# Designing a minibinder for an Isosphaeraceae Fe-S oxidoreductase

The target is an Fe-S oxidoreductase from Isosphaeraceae, or possibly one domain of it.

Target sequence: MGARPRGRSRGHREPDRRRGPHTAGPGARPGPGADRGRGRRFARRVACYAWASPTTSLGLLAGLLTLASGGGARVRRGALEFHGGFSRWFGGRCGFEAMTLGHVILGRSAFMLDVLRDHEQAHVRQVERWGPAFIPAYLIASYLAWRRGGHYYLDNWFERDARRAAGEDRR

Starting binder, 64 residues: MVGREDFIIVRYKDKDGKWRKMATPFEETVEEIIKNDVDYVEYMYFKDDDYDKYEKEAKEYFAQ

Modelled complex:
């Protein structure tokens, strides 16, 4: 089946030009509790990177292959995004447009990474929670979906969670 | 026919003026976005049987 027709629901509307800037007051300084809050958030982010690091290592290997094969890289929302080269070939071979491995996201193209970022960032949060167990858990979720008569990808809990987080499933 | 790679790429401006992009396999999601009175919506079907063709077409279509 070839390309479907494009659709537009409405023509362009000029944005509302009355935006009130919210300016933080120049003298507003955080108190001691705010410094502890920043420290706790930083420590939590370090722990997330460490917990995800075995899975991230697999992603970095794929990222190195991507760079060696003429692909590109960029940083978005605390993850490395690799596109083109090996990532394009690997996605075509395995049937995915983007894949998350820890704090690495592989995409077939930079364009598709932009489209899929909210979805793949949900997987980053899943890897931060599941750590080294993420890949086994994902495969088990696919198996359970298939066992229940569903689709191993579409009905996988991790994919359902990512689609809801990205607004892709609104039923 | 529905394959793993068949999806709809959607770009829209929500009521708060924020641009959003996503891919969804569900036509119902696109219908709901259109209904919710967004300022602007564009969408295109993408089939992975000729990735280079559909990617080029999508980049040109959404390049605004």

Every structure and effect described here comes from computational prediction of the binding interface, not from measurement.

## The binder's helices and third strand

What do Lys13Tyr and Tyr51Glu do to the starting binder, our first reference? Lys13 grazes target Pro15, while Tyr51, in helix 2, lies against target Arg88, Glu97, Arg108 and Met112 and hydrogen-bonds to Ser109.

Result: The pair is predicted to be harmless, and the reference stays. Tyr13 meets target Arg17. Glu51 forms a salt bridge with target Arg108 but sits near the like-charged Glu97, so gains and losses may cancel.

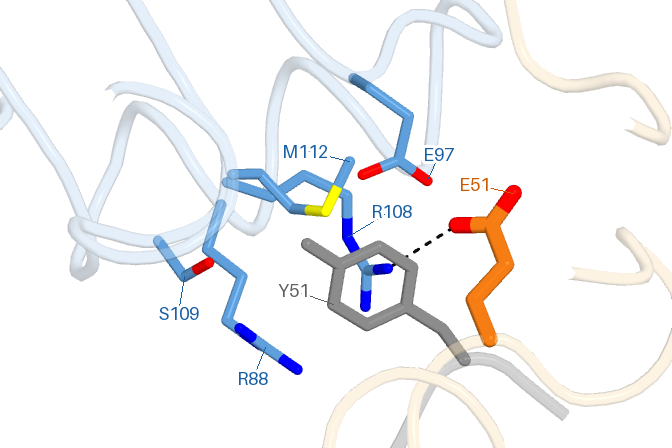
Tyr51Glu near target Arg88, Glu97 and Arg108, with the old side chain gray, the new one orange and target residues blue. Each close-up shows one of several predicted models, with close polar atoms joined by dashes; the text follows the consensus of the predictions, so the two can differ.

How does Ile33Asp fare? Ile33, in helix 1, rests against target Arg170.

Result: Computed binding goes down. Asp33 makes a salt bridge with Arg170, but binder Thr29 and Glu32 lose touch with that arginine. The charge pair probably cannot replace the shared packing.

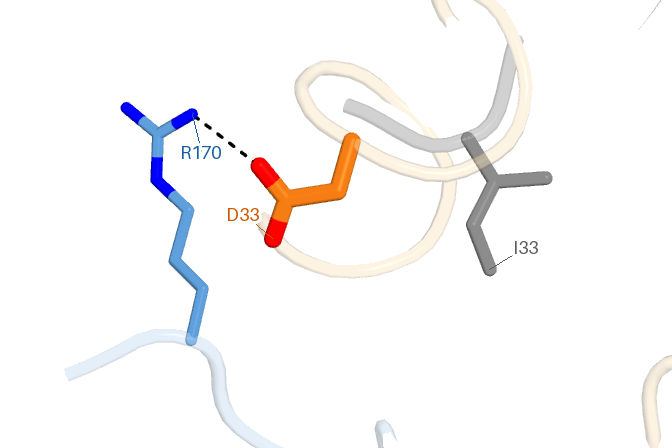
Ile33Asp beside target Arg170.

What about Lys59Met? Lys59, in helix 2, leans on target Phe111.

Result: The ranking holds steady. Methionine keeps the contact, suggesting that the ring needs only a nonpolar stretch of side chain, which both residues offer.

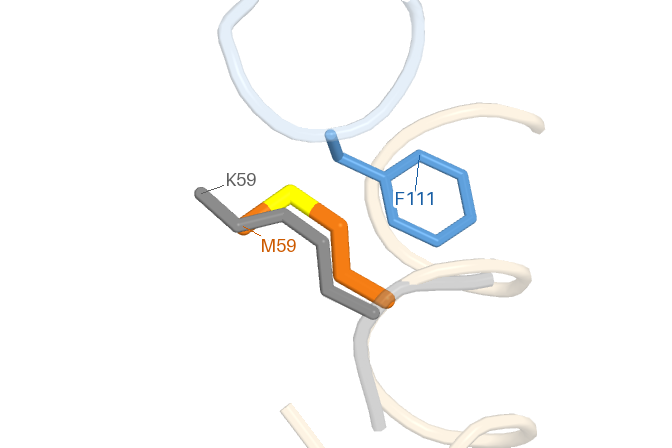
Lys59Met beside target Phe111.

What happens with Asp39Trp and Glu42Leu in strand 3? Asp39 forms a salt bridge with target Arg13, and Glu42 with target Arg8.

Result: The mutant ranks far lower and cannot be placed reliably on the target. Removing two acids that face an arginine-rich segment is a plausible cause, though their effects cannot be separated.

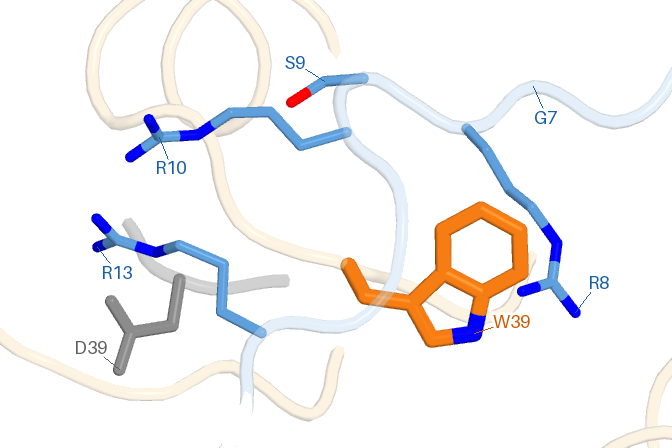
Asp39Trp near target Arg8 and Arg13, with the mutant laid onto the reference pose.

How do Thr29Val and Tyr40Glu compare? Thr29, in helix 1, touches target Glu168 and Arg170 and hydrogen-bonds to the Glu168 backbone. Tyr40 hydrogen-bonds to target Arg8 and touches Gly11.

Result: The mutant is predicted to bind more weakly. Val29 keeps the packing but has no hydroxyl, and Glu40 only brushes target Ser9. Either lost hydrogen bond could matter.

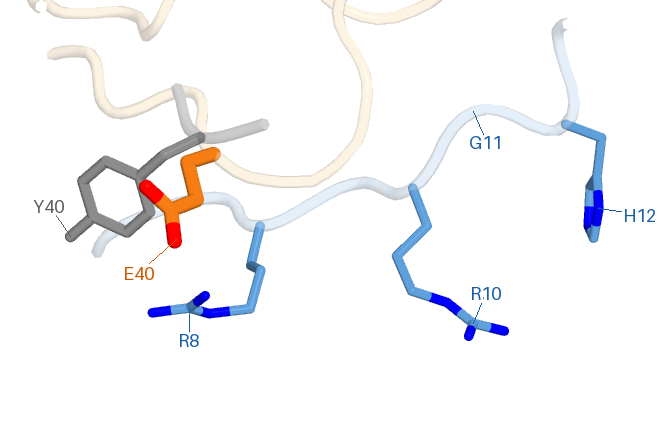
Tyr40Glu near target Arg8 and Gly11.

## The binder's strands and connecting loops

What follows from Phe7Pro and Asp37Gly? Phe7, in strand 1, contacts target Glu97 and Met112, while loop residue Asp37 skims target Arg13.

Result: Computed binding is essentially unchanged. Neither new residue holds a lasting contact, but binder Phe46 now reaches target Met112, perhaps covering for the missing ring.

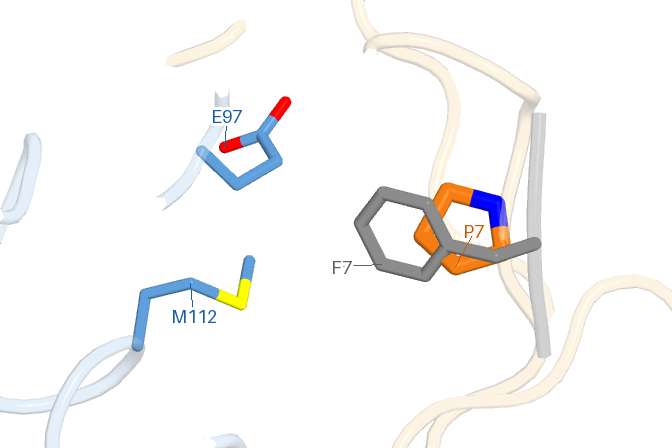
Phe7Pro near target Glu97 and Met112.

What do Phe26Tyr and Tyr45Met bring? Loop residue Phe26 lies against target Asp169 and Arg171, and Tyr45, in strand 3, grazes target Arg4 and Pro5.

Result: The calculation shows no real preference. Tyr26 keeps both contacts, as one might expect of a similar ring, and Met45 meets target Ala3.

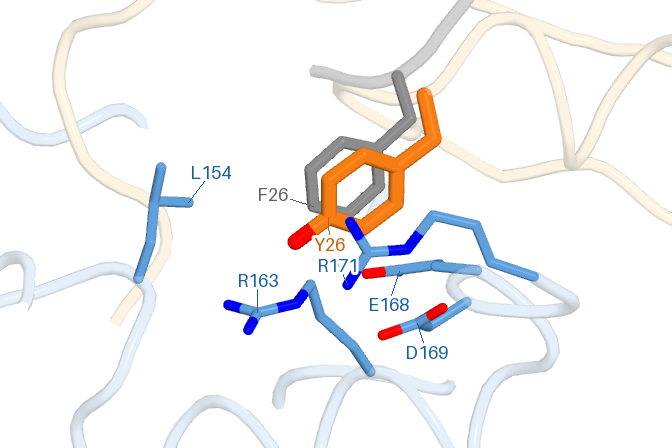
Phe26Tyr beside target Asp169 and Arg171.

What if Val41Ser accompanies Tyr51Glu? Val41, in strand 3, touches target Ser9, and Tyr51 occupies the patch around target Arg88, Arg108 and Met112.

Result: This mutant ranks lower. Glu51 again pairs with target Arg108, while Ser41 leaves target Ser9 and scarcely reaches Arg8. Glu51 was tolerated in another pairing, so suspicion falls on losing the strand-friendly valine, without proof.

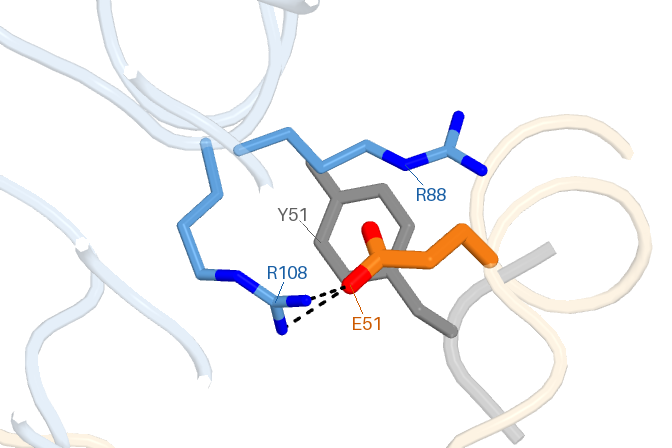
Tyr51Glu near target Arg88 and Arg108, with the old binder laid onto the new pose.

How does the binder respond to Met22Val and Phe62Met? Met22, in strand 2, rests on target Gly167 and Glu168, and Phe62, in helix 2, meets target Phe111.

Result: The pair is strongly disfavored by the calculation, which finds no dependable binding arrangement. Valine's shorter reach or the lost aromatic ring could be responsible.

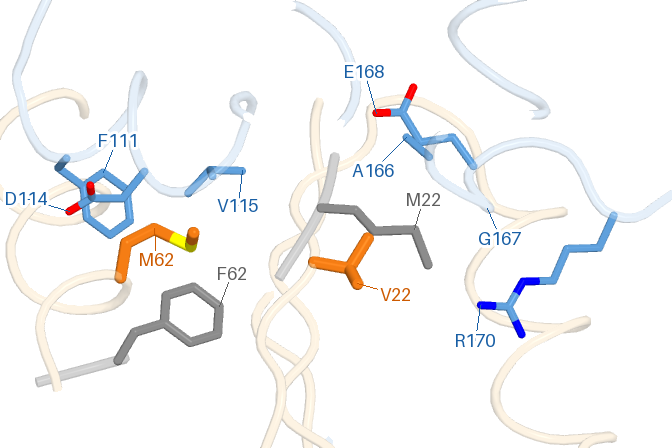
Met22Val and Phe62Met near target Phe111, Gly167 and Glu168, with the mutant laid onto the reference pose.

What does Asp37Gly do alone? Asp37 has only its glancing contact with target Arg13.

Result: It is predicted to be harmless. Gly37 has no stable partner on the target, so this loop side chain appears dispensable.

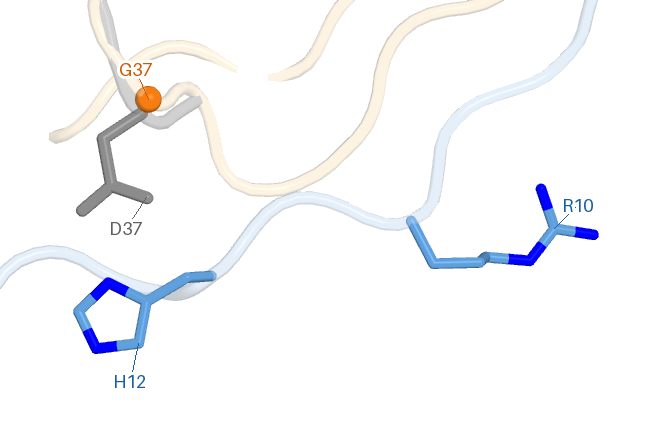
Asp37Gly near target Arg10 and His12.

## The binder's two ends and the target's arginines

What comes of Gly3Lys and Tyr61Phe? Gly3, in the N-terminal loop, has no consistent target contact. Tyr61, in helix 2, touches target Arg6 and hydrogen-bonds to the Gly7 backbone.

Result: The mutant is predicted to bind more tightly and becomes the reference. Lys3 hydrogen-bonds to target Tyr152 and lies along Tyr153, making a backbone hydrogen bond there too. Phe61 gains packing and a backbone hydrogen bond with target Arg8. Binder Met1 also reaches target Tyr153, so a better-anchored N-terminus may help, but neither change is tested alone.

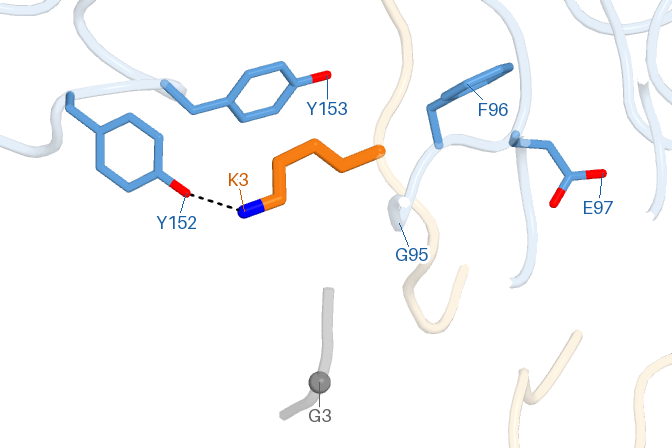
Gly3Lys near target Tyr152 and Tyr153, with the old binder laid onto the new pose.

Where does Met1Ser lead? In this reference, binder Met1 nestles among target Phe96, Met99 and Tyr153, with backbone hydrogen bonds to His123, Tyr153 and Glu159.

Result: Computed binding drops sharply. Ser1 still makes backbone hydrogen bonds, but the packing is gone. This hydrophobic site seems to need a sizeable nonpolar side chain.

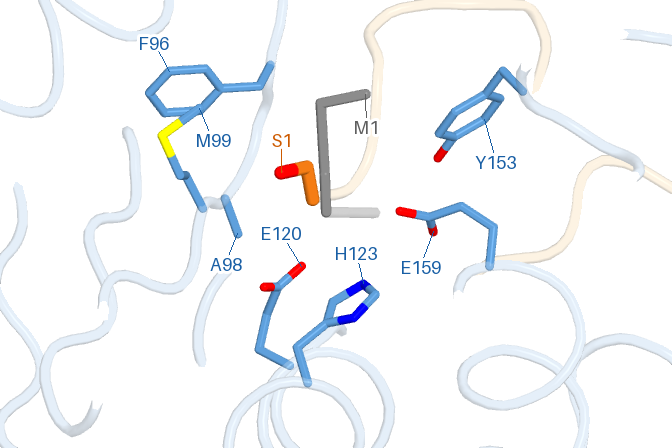
Met1Ser near target Phe96, Met99 and Tyr153.

What about Phe26Arg with Tyr51Trp? Phe26 touches target Asp169 and Arg171. Tyr51 sits in its usual patch, now hydrogen-bonding to target Glu97 as well as Ser109.

Result: The mutant ranks much lower, with no trustworthy pose. Arg26 might repel target Arg171, or tryptophan might crowd its site.

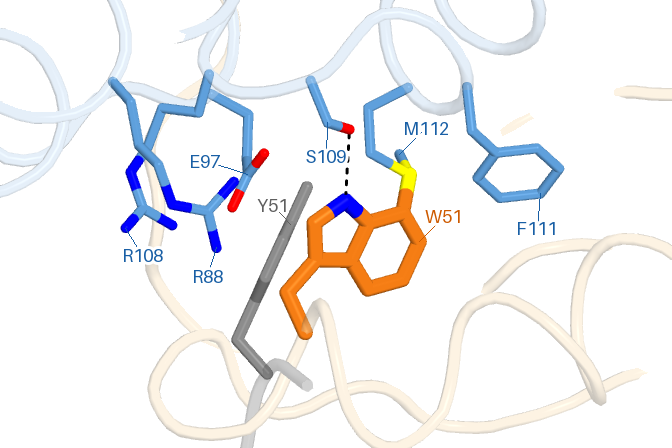
Tyr51Trp among target Arg88, Glu97, Arg108 and Met112.

How does Asp52Tyr fare? Asp52, in helix 2, forms a salt bridge with target Arg88.

Result: The change is predicted to be harmful. Tyr52 touches target Arg88, Glu97 and Arg108 and hydrogen-bonds to Glu97. Even so, the wider contact apparently cannot repay the lost charge pair and the N-terminal contacts that slip with it.

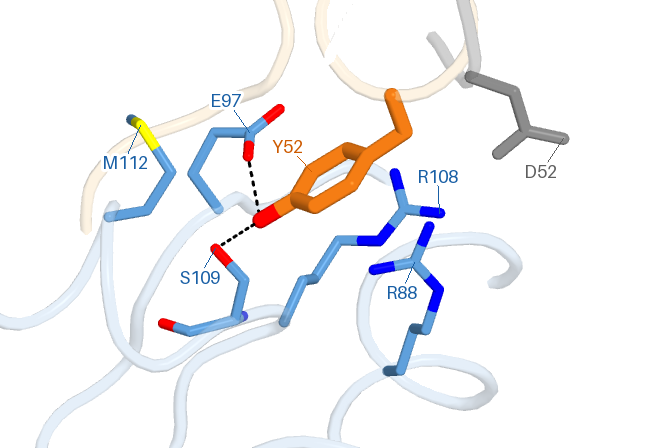
Asp52Tyr near target Arg88, Glu97 and Arg108, with the old binder laid onto the new pose.

## Around the target's C-terminal tail and N-terminal strand

What does Thr29Tyr do? Thr29 now touches target Glu168 and Arg170 and hydrogen-bonds to the backbone of both.

Result: It is heavily disfavored by the calculation, and the binder's placement becomes uncertain. Tyrosine probably holds its hydroxyl too far out for those bonds and crowds the target's tail.

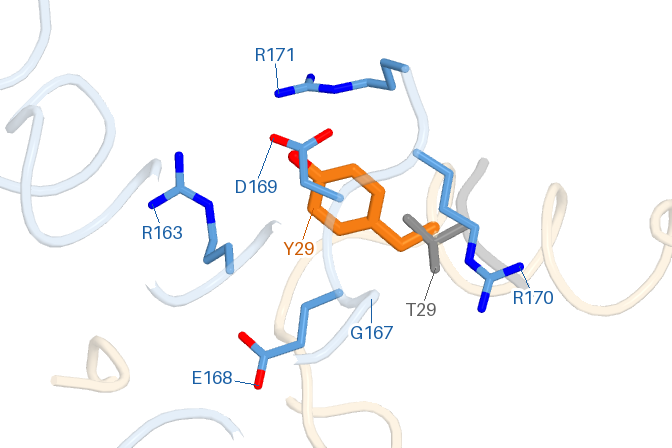
Thr29Tyr near target Glu168 and Arg170, with the mutant laid onto the reference pose.

And Ala23Val? Ala23, in strand 2, lightly contacts target Val115, Leu116 and Glu168.

Result: Computed binding falls steeply. Val23 presses on Leu116 and the binder shifts, pulling Ile9 off target Phe111 and Val115 and Tyr12 off target Arg170. There seems to be little room for extra bulk.

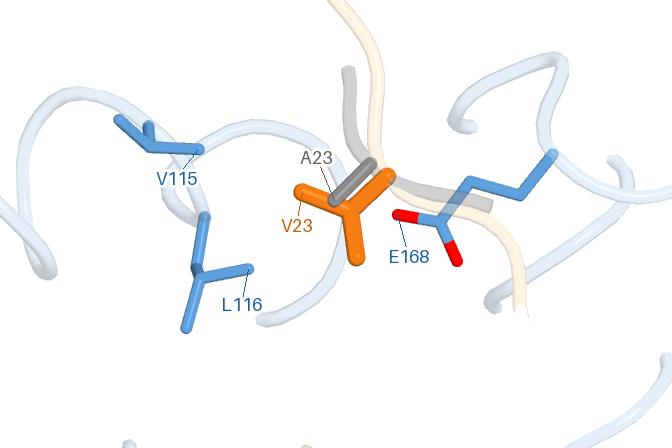
Ala23Val beside target Val115, Leu116 and Glu168.

What happens with Tyr43Phe and Phe62Trp? In this reference, Tyr43 in strand 3 only skims target Arg8, and Phe62 only skims target Phe111.

Result: The mutant is predicted to bind far more weakly. Phe43 pairs backbones with target Gly7, and Trp62 meets target Phe111 and Val115, but the binder moves and its Ile9 and Tyr12 lose contacts. The larger ring may act as a wedge, though the lost hydroxyl could also contribute.

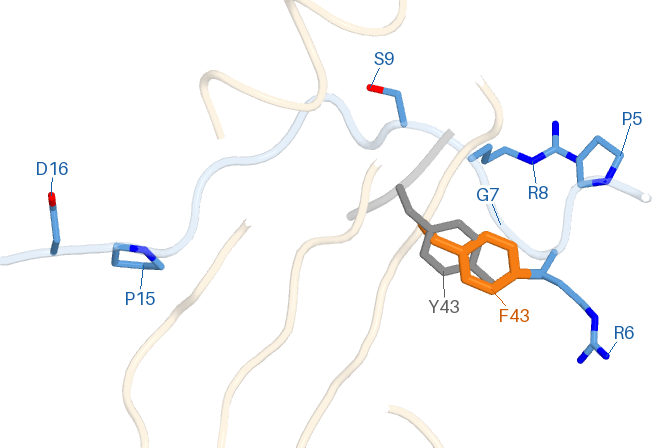
Tyr43Phe near target Arg6, Gly7 and Arg8.

How does Arg4Tyr compare? Binder Arg4, in the N-terminal loop, touches and hydrogen-bonds to target Gly92 and Gly95, contacts Phe96, and sits near the like-charged Arg108.

Result: The change is predicted to be helpful, and this mutant becomes the reference. Tyr4 lies against target Tyr153, hydrogen-bonds to Glu168 and makes a backbone hydrogen bond with Glu97. Binder Lys3 trades its bond to target Tyr152 for contacts with Cys94 and Phe96. Aromatic packing and relief of charge repulsion likely both help.

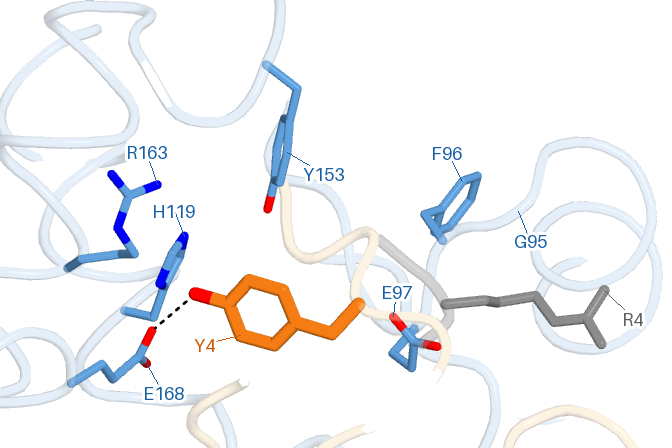
Arg4Tyr near target Glu97, Tyr153 and Glu168.

What about Met44Asn? Met44, in strand 3, lies along target Arg6.

Result: The mutant ranks lower. Asn44 merely brushes target Arg4, and binder Val41 loses its backbone pairing with target Ser9. The shorter, polar side chain may loosen the pairing of the two strands.

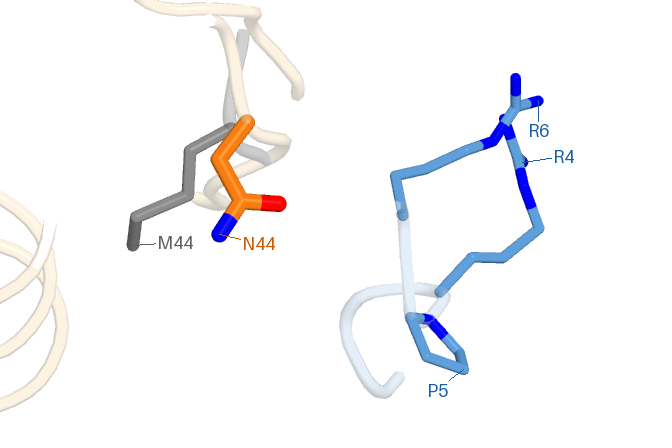
Met44Asn near target Arg4, Pro5 and Arg6.

## The interface as a whole

The best design carries Gly3Lys, Arg4Tyr and Tyr61Phe. It ranks far above the start, and its interface is predicted with confidence.

Final sequence: MVKYEDFIIVRYKDKDGKWRKMATPFEETVEEIIKNDVDYVEYMYFKDDDYDKYEKEAKEFFAQ

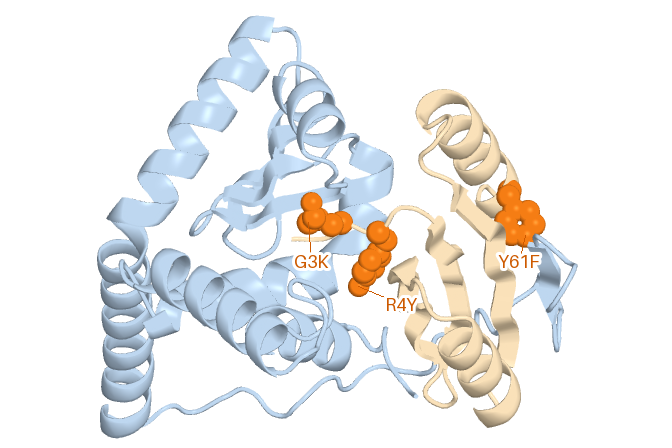
The final complex, with the target pale blue, the binder pale orange and the changed side chains as orange spheres.

The predictions favor a binder whose N-terminus is anchored around target Phe96, Met99 and Tyr153. That means a long nonpolar residue such as methionine at position 1 and tyrosine rather than arginine at 4. Lys3 and Phe61 are favored as a pair.

Along the target's N-terminal strand, the calculation prefers backbone pairing supported by Met44 and probably Val41, with Tyr40 and acidic Glu42 facing target Arg8. At the target's tail, it favors a small hydroxyl side chain at 29 and a nonpolar one at 33, with aromatic rings tolerated at 26. Helix 2 does best with an acid at 52 opposite target Arg88, while positions 37 and 59 allow some freedom.

The things to avoid are extra bulk at 23 and 29, short polar residues at 1, 33 and 44, and removing both acids at 39 and 42. Phe62 is safest left alone, although both of its replacements came with another change. Against this target, a new contact is often disfavored when it displaces those already around it.